Student: The target is an ester cyclase from Terriglobus albidus: MSILPELVSPGVINHFNDKDEIGIEAFTRAVQRITGIFPDGRFVIEDIVASGNNVAAHWSMTAINSAPIAGNPATGRTVTERAVVFYRFEGEKIAEVWLQVDQIGLFRQLGIKELAIDGQISAQTPH

The starting nanobody is: QVKLQQSGGGLVQPGGSLRLSCAASESIDGSYLMGWYRQAPGNQRELVATITNGGRIYYADSVKGRFTISRDNAKNTVYLQMNNLEPGDTAVYYCNLLKFLGPLILRNYWGQGTQVTVSS

Modelled complex:
Amino acid sequence: MSILPELVSPGVINHFNDKDEIGIEAFTRAVQRITGIFPDGRFVIEDIVASGNNVAAHWSMTAINSAPIAGNPATGRTVTERAVVFYRFEGEKIAEVWLQVDQIGLFRQLGIKELAIDGQISAQTPH
Amino acid sequence: QVKLQQSGGGLVQPGGSLRLSCAASESIDGSYLMGWYRQAPGNQRELVATITNGGRIYYADSVKGRFTISRDNAKNTVYLQMNNLEPGDTAVYYCNLLKFLGPLILRNYWGQGTQVTVSS
């Protein structure tokens, strides 16, 4: 069961790559999307630093590509997704989060050689 | 629910040494960062040292070379060895655990605090 209301501010400001959204509902959807794409993924914190109310981490998720990604069919390949995340806390709750995911690195591992750029950025809509 | 129990601390003369301990109430698996913060009266809480579950260590510049953080996984305990203590090290020291419960979900736990006083 999710304990997210105890850990995340209701008005959390979410910066997910090029998308900004407000609220714990957007935060929850991001968590659900990541776990849905990589249900058996191995999550590892590679480095983490903290100062004042701020925490930064570099992490990786290694998983088998068992579900479609960015409109591309599952490949069955083992891939590693890398990300940097920065948090601002207010008290013990996450008040603001910046997530930058290396999508190009992921797509290269999947054999995806082109992104659709002709007026549509398909990675902007999470599933 | 993890609880952090601190021990150690006290009064020591300049140049002296103390060892702080922070025991977690249960084994901590997964991805985490443990460490020590300190807060002197009238100041904001400041980072002193951290150690990751993989053993990567960071020290604040003000304590580098004098303080050593270490971990005993069998006892779920993190230690802070403080040598060559100075009056500026006087503060309440807090143990901290930052634990990822999954992607994006980061939980912040604090120990009860212990006083360190460096005075002649």
């Amino acid at each position: 069961m999710s304990i997210l209301p105890e850990l995340v501010s209701p008005g959390v400001i979410n910066h997910f790559n090029d998308k900004d959204e407000i609220g714990i509902e957007a935060f929850t959807r991001a968590v659900q999307r990541i776990t849905g794409i990589f249900p058996d993924g191995r999550f590892v914190i590679e480095d983490i630093v903290a100062s004042g109310n701020n925490v930064a981490a570099h992490w990786s998720m290694t998983a088998i590509n068992s579900a479609p990604i960015a409109g591309n069919p599952a490949t069955g390949r083992t891939v590693t997704e890398r990300a940097v995340v920065f948090y601002r806390f207010e008290g013990e709750k996450i008040a603001e989060v910046w997530l930058q995911v290396d999508q190009i690195g992921l797509f290269r591992q999947l054999g995806i050689k082109e992104l659709a750029i002709d007026g549509q950025i398909s990675a902007q809509t999470p599933h | 629910q993890v609880k952090l129990q601190q021990s150690g601390g006290g009064l020591v003369q300049p140049g002296g040494s103390l060892r702080l301990s922070c025991a977690a109430s249960e084994s901590i698996d997964g991805s985490y960062l443990m460490g020590w913060y300190r807060q002197a009266p009238g100041n904001q809480r400041e980072l002193v040292a951290t150690i990751t579950n993989g053993g990567r260590i960071y020290y604040a510049d003000s304590v580098k070379g004098r303080f050593t953080i270490s971990r005993d996984n069998a006892k779920n305990t993190v230690y802070l060895q403080m040598n060559n203590l100075e009056p500026g090290d006087t503060a309440v020291y807090y143990c901290n655990l930052l634990k990822f419960l999954g992607p994006l979900i980061l939980r912040n736990y604090w120990g009860q605090g212990t006083q360190v006083t460096v005075s002649s």

How does it sit?

Tutor: Every structure and binding verdict here is computed rather than measured. Residues are numbered sequentially along each chain, without an antibody scheme. The binder's CDR3, including F100, L104 and L106, lies across a hydrophobic patch of target strands and helix. CDR1 and CDR2 meet the target's strand from I45 to I48.

Student: The first mutant combines T52W and L101G. In CDR2, T52 grazes target I48; in CDR3, L101 brushes target I3 and L7. Does the pair undermine predicted binding?

Tutor: No, it builds on it by a large predicted margin and becomes the running best. W52 lies against target E46, D47 and I48, while G101 makes no lasting contact. The broad ring probably covers strand that threonine cannot reach, and glycine may ease the loop's turn, but their shares cannot be separated.

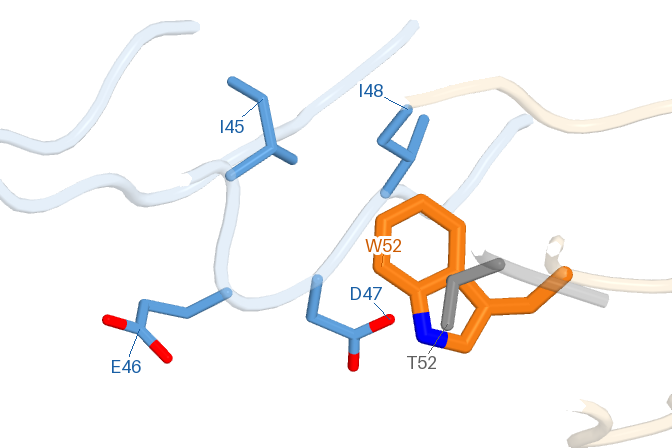
T52W beside target I45, E46, D47 and I48, with the old side chain gray, the new one orange and target residues blue. In every panel, a dashed line is a polar contact in that particular model; the text goes by what most predictions agree on, which may be fewer bonds.

Student: Take W52L with L104Q. W52 covers that strand, and L104 nestles among target F16, F27, A30, V31, I34 and L99. Is affinity predicted to be gained or lost?

Tutor: Lost, heavily. L52 only skims target E46 and I48. Q104 retains a backbone hydrogen bond to target Y87, but of those hydrophobic neighbors keeps only I34 and L99. Both a smaller cover and an amide in a greasy pocket could contribute.

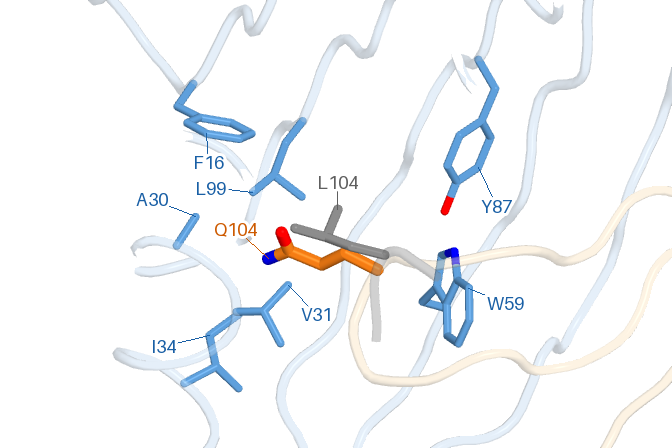
L104Q among target F16, A30, V31, I34, Y87 and L99.

Student: In CDR3, F100 touches target F43, I45, I48, A57 and Y87. Does predicted binding rise after F100Y?

Tutor: Yes, it rises, and Y100 joins W52 and G101 in the running best. The ring now rests on target F43, I45 and W59. Binder S31 regains a hydrogen bond to the target's I45 backbone, and binder L104 reaches target V85. The hydroxyl shows no hydrogen bond of its own, so the benefit may come from reseating the loop.

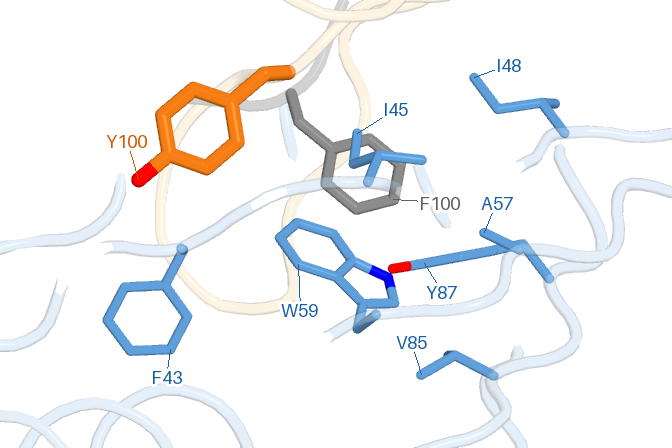
F100Y with target F43, I45, I48, A57, W59 and Y87.

Student: Binder P103 sits against target V31, T35 and F43. Is modelled binding preserved, improved or reduced following P103W?

Tutor: Reduced. W103 trades target T35 for I34, and neighboring L104 loses target V31. Proline's compact, rigid ring may hold the loop in a shape that suits L104.

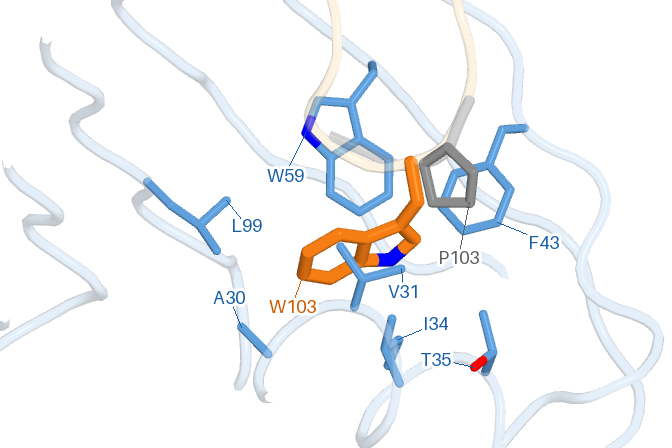
P103W near target V31, I34, T35 and F43.

Student: Binder S31 hydrogen bonds to the target's I45 backbone. R56, in CDR2, forms a salt bridge with target D47 and a hydrogen bond to the I48 backbone. Do S31A and R56M together undermine the running best?

Tutor: Yes, severely, in the prediction. Neither new residue holds a contact, and binder W52 slips off target I45 and E46. Losing the hydroxyl and the charge plausibly unfastens this strand edge, though neither replacement can be blamed alone.

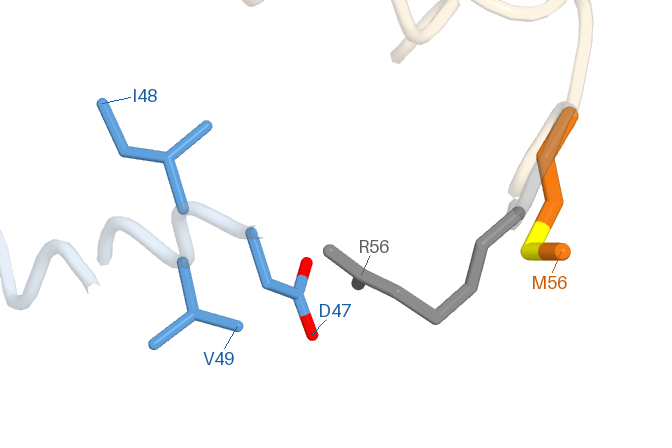
R56M beside target D47, I48 and V49.

Student: In CDR1, L33 leans on target I48. Does L33K gain or lose predicted affinity?

Tutor: It loses a great deal. K33 merely brushes target A50, and binder S31 and Y37 lose their hydrogen bonds to the target backbone. A charged group is probably a poor partner for the hydrophobic I48.

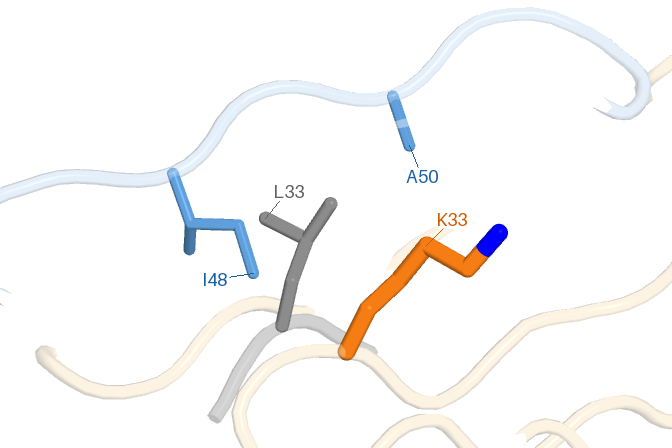
L33K near target I48 and A50.

Student: What about R56T with I105R? R56 pairs with target D47, and I105, in CDR3, touches target I3, L7 and F27. Does computed binding rise?

Tutor: No, it falls sharply. T56 has no stable contact, and R105 lies against target L7 and V31. The mutant gives up a salt bridge and puts charge in a hydrophobic spot; either could be costly.

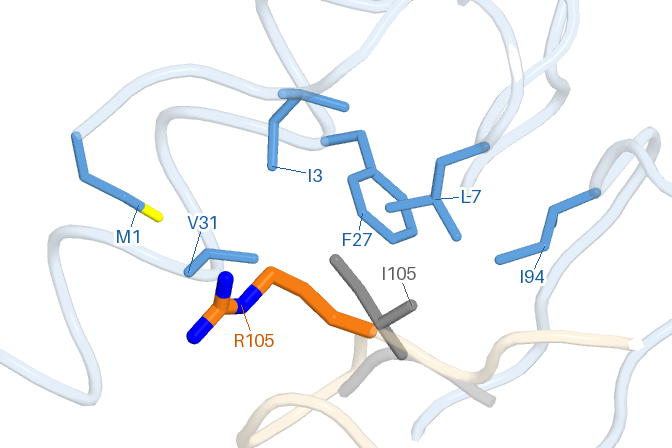
I105R among target I3, L7, F27 and V31.

Student: Consider L33F with G102S. L33 contacts target I48, while G102 just grazes target W59. What happens to predicted binding?

Tutor: It is greatly reduced. F33 spreads over target I48, V49 and A50, and S102 skims V31, but binder W52 loses target I45 and Y100 loses W59. Extra bulk or a less flexible turn might displace those rings.

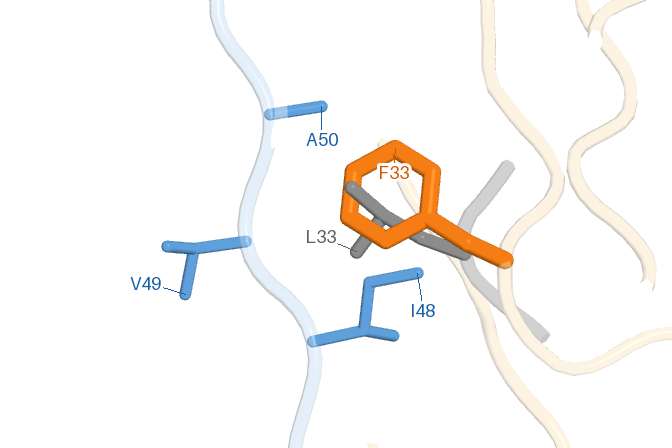
L33F against target I48, V49 and A50.

Student: Back at P103, which meets target V31, T35 and F43, does P103F undermine the running best?

Tutor: Yes, the prediction is weaker. F103 touches more of the target, adding A30, I34, L99 and a backbone hydrogen bond to W59. Yet binder L104 again loses target V31, and S31 loses its hydrogen bond. Both aromatics seem to gain contacts at a neighbor's expense.

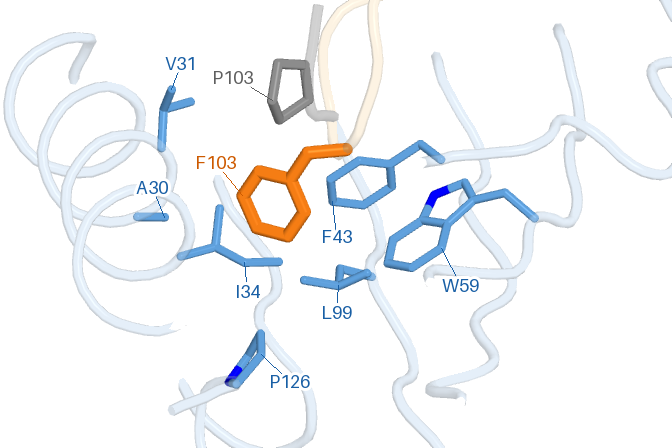
P103F among target A30, V31, I34, F43, W59 and L99.

Student: In CDR3, R107 rests on target L7. Is R107S expected to gain or lose affinity?

Tutor: To lose it. S107 hardly reaches L7, and binder L98, Y100 and L106 each give up a contact. Arginine shows no salt bridge here, so its long hydrocarbon stem may be what matters.

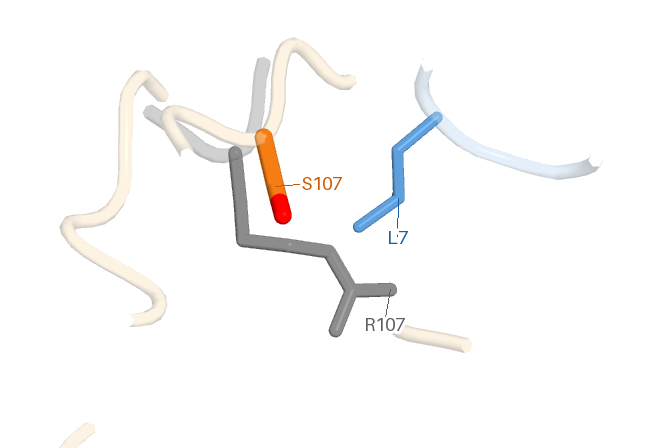
R107S beside target L7.

Student: Binder I105 lies against target I3, L7 and F27. Does predicted binding rise with I105D?

Tutor: No, it falls. D105 keeps only I3. A short, charged side chain likely covers this oily surface poorly and is costly to strip of water.

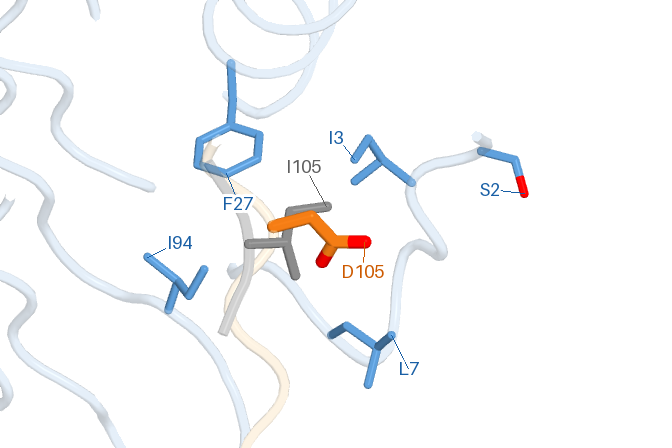
I105D near target I3, L7 and F27.

Student: And L33F alone, replacing the leucine on target I48? Is modelled binding preserved, improved or reduced?

Tutor: Reduced, though less than with G102S, which suggests the serine adds a cost. F33 touches target I48 and A50, but binder S31 loses its hydrogen bond, as it does with lysine at 33. Leucine seems to fit without disturbing CDR1.

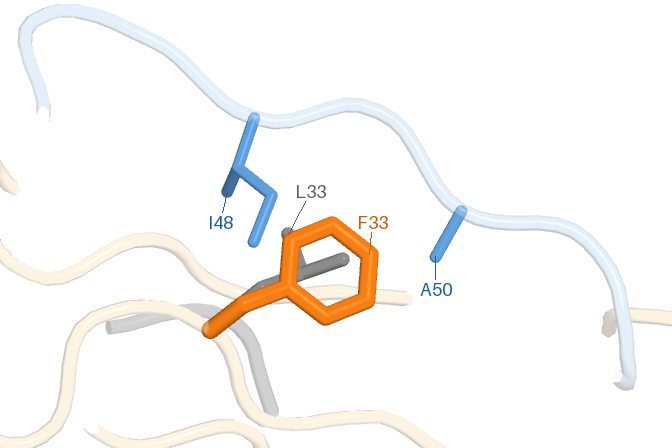
L33F with target I48 and A50.

Student: Now Y32M with L98I. In CDR1, Y32 glances off target I48; in CDR3, L98 contacts target I48, V55 and F89. Do they undermine predicted binding?

Tutor: No, the mutant keeps pace, and the running best stands. M32 makes no persistent contact, while I98 retains I48 and V55. Trading a marginal residue and swapping similar hydrophobes apparently costs little, unless the effects cancel.

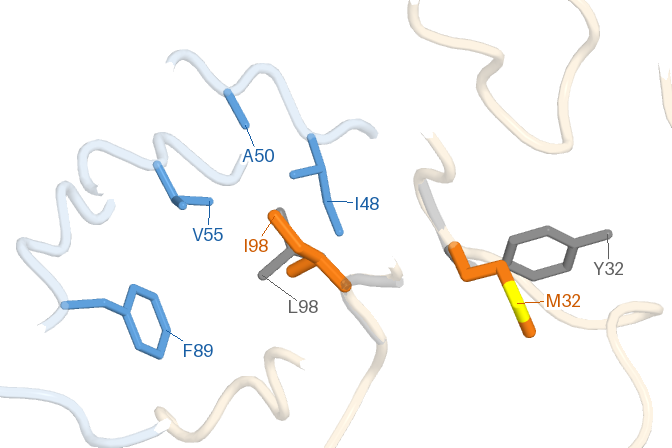
L98I and Y32M near target I48, A50, V55 and F89.

Student: Take R56L with L106F. R56 bridges to target D47, and L106 touches target I45, W59 and Y87. Is predicted affinity gained or lost?

Tutor: Lost, by a wide margin. L56 only brushes D47. F106 keeps target I45 and Y87 and adds I48 and A57, while binder L98 loses I48 and Y100 loses W59. The missing salt bridge and crowding by the ring are both plausible causes.

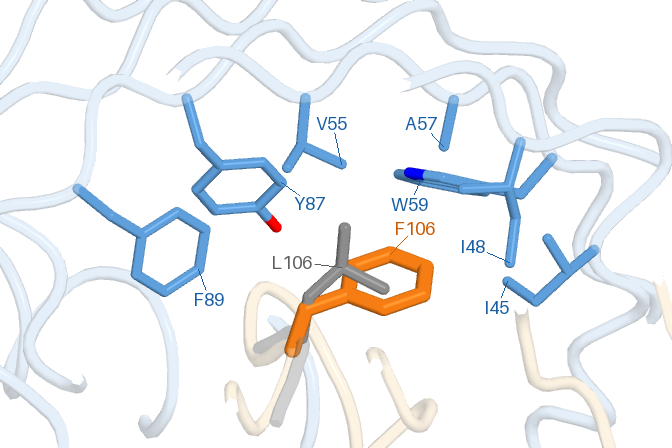
L106F among target I45, I48, A57, W59 and Y87.

Student: Does computed binding rise with I105R alone, replacing the isoleucine on target I3, L7 and F27?

Tutor: No, it falls. R105 touches I3, L7 and V31 but, like aspartate, misses F27, so neither charge appears to suit this patch. The drop is smaller than with R56T included, which suggests R56 itself matters.

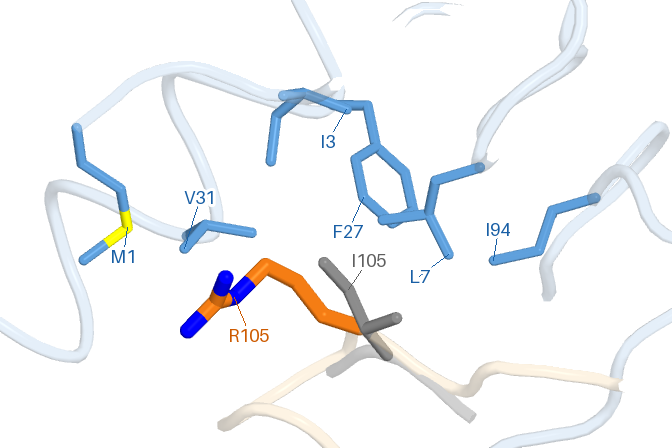
I105R beside target I3, L7, F27 and V31.

Student: Which design comes out best overall?

Tutor: The one carrying T52W, L101G and F100Y, with a confidently modelled interface and far better predicted binding than the start: QVKLQQSGGGLVQPGGSLRLSCAASESIDGSYLMGWYRQAPGNQRELVATIWNGGRIYYADSVKGRFTISRDNAKNTVYLQMNNLEPGDTAVYYCNLLKYGGPLILRNYWGQGTQVTVSS

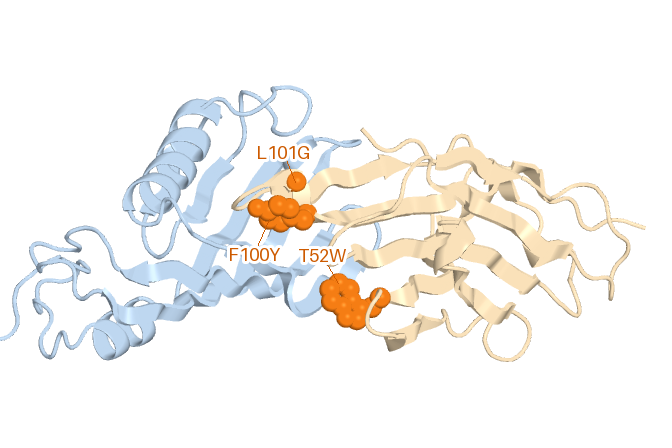
The final complex, with the target pale blue, the binder pale orange and side chains that differ from the start as orange spheres.

Student: So what does this target want from a binder?

Tutor: Along the target's I45 to I48 strand, the predictions favor a broad ring at binder position 52, leucine at 33, and polar anchors: arginine at 56 for target D47 and possibly serine at 31. Across the hydrophobic patch, they favor tyrosine at 100, proline at 103, a hydrophobe at 105 and a long side chain at 107. Glycines at 101 and 102 and leucines at 104 and 106 belong to the favored design too, though their replacements appear only in pairs. Positions 32 and 98 look more tolerant.

The predictions disfavor charge at 33 or 105, aromatic bulk at 33 or 103, and giving up the salt bridge. Extra contacts at one position do not appear to pay when they unseat its neighbors.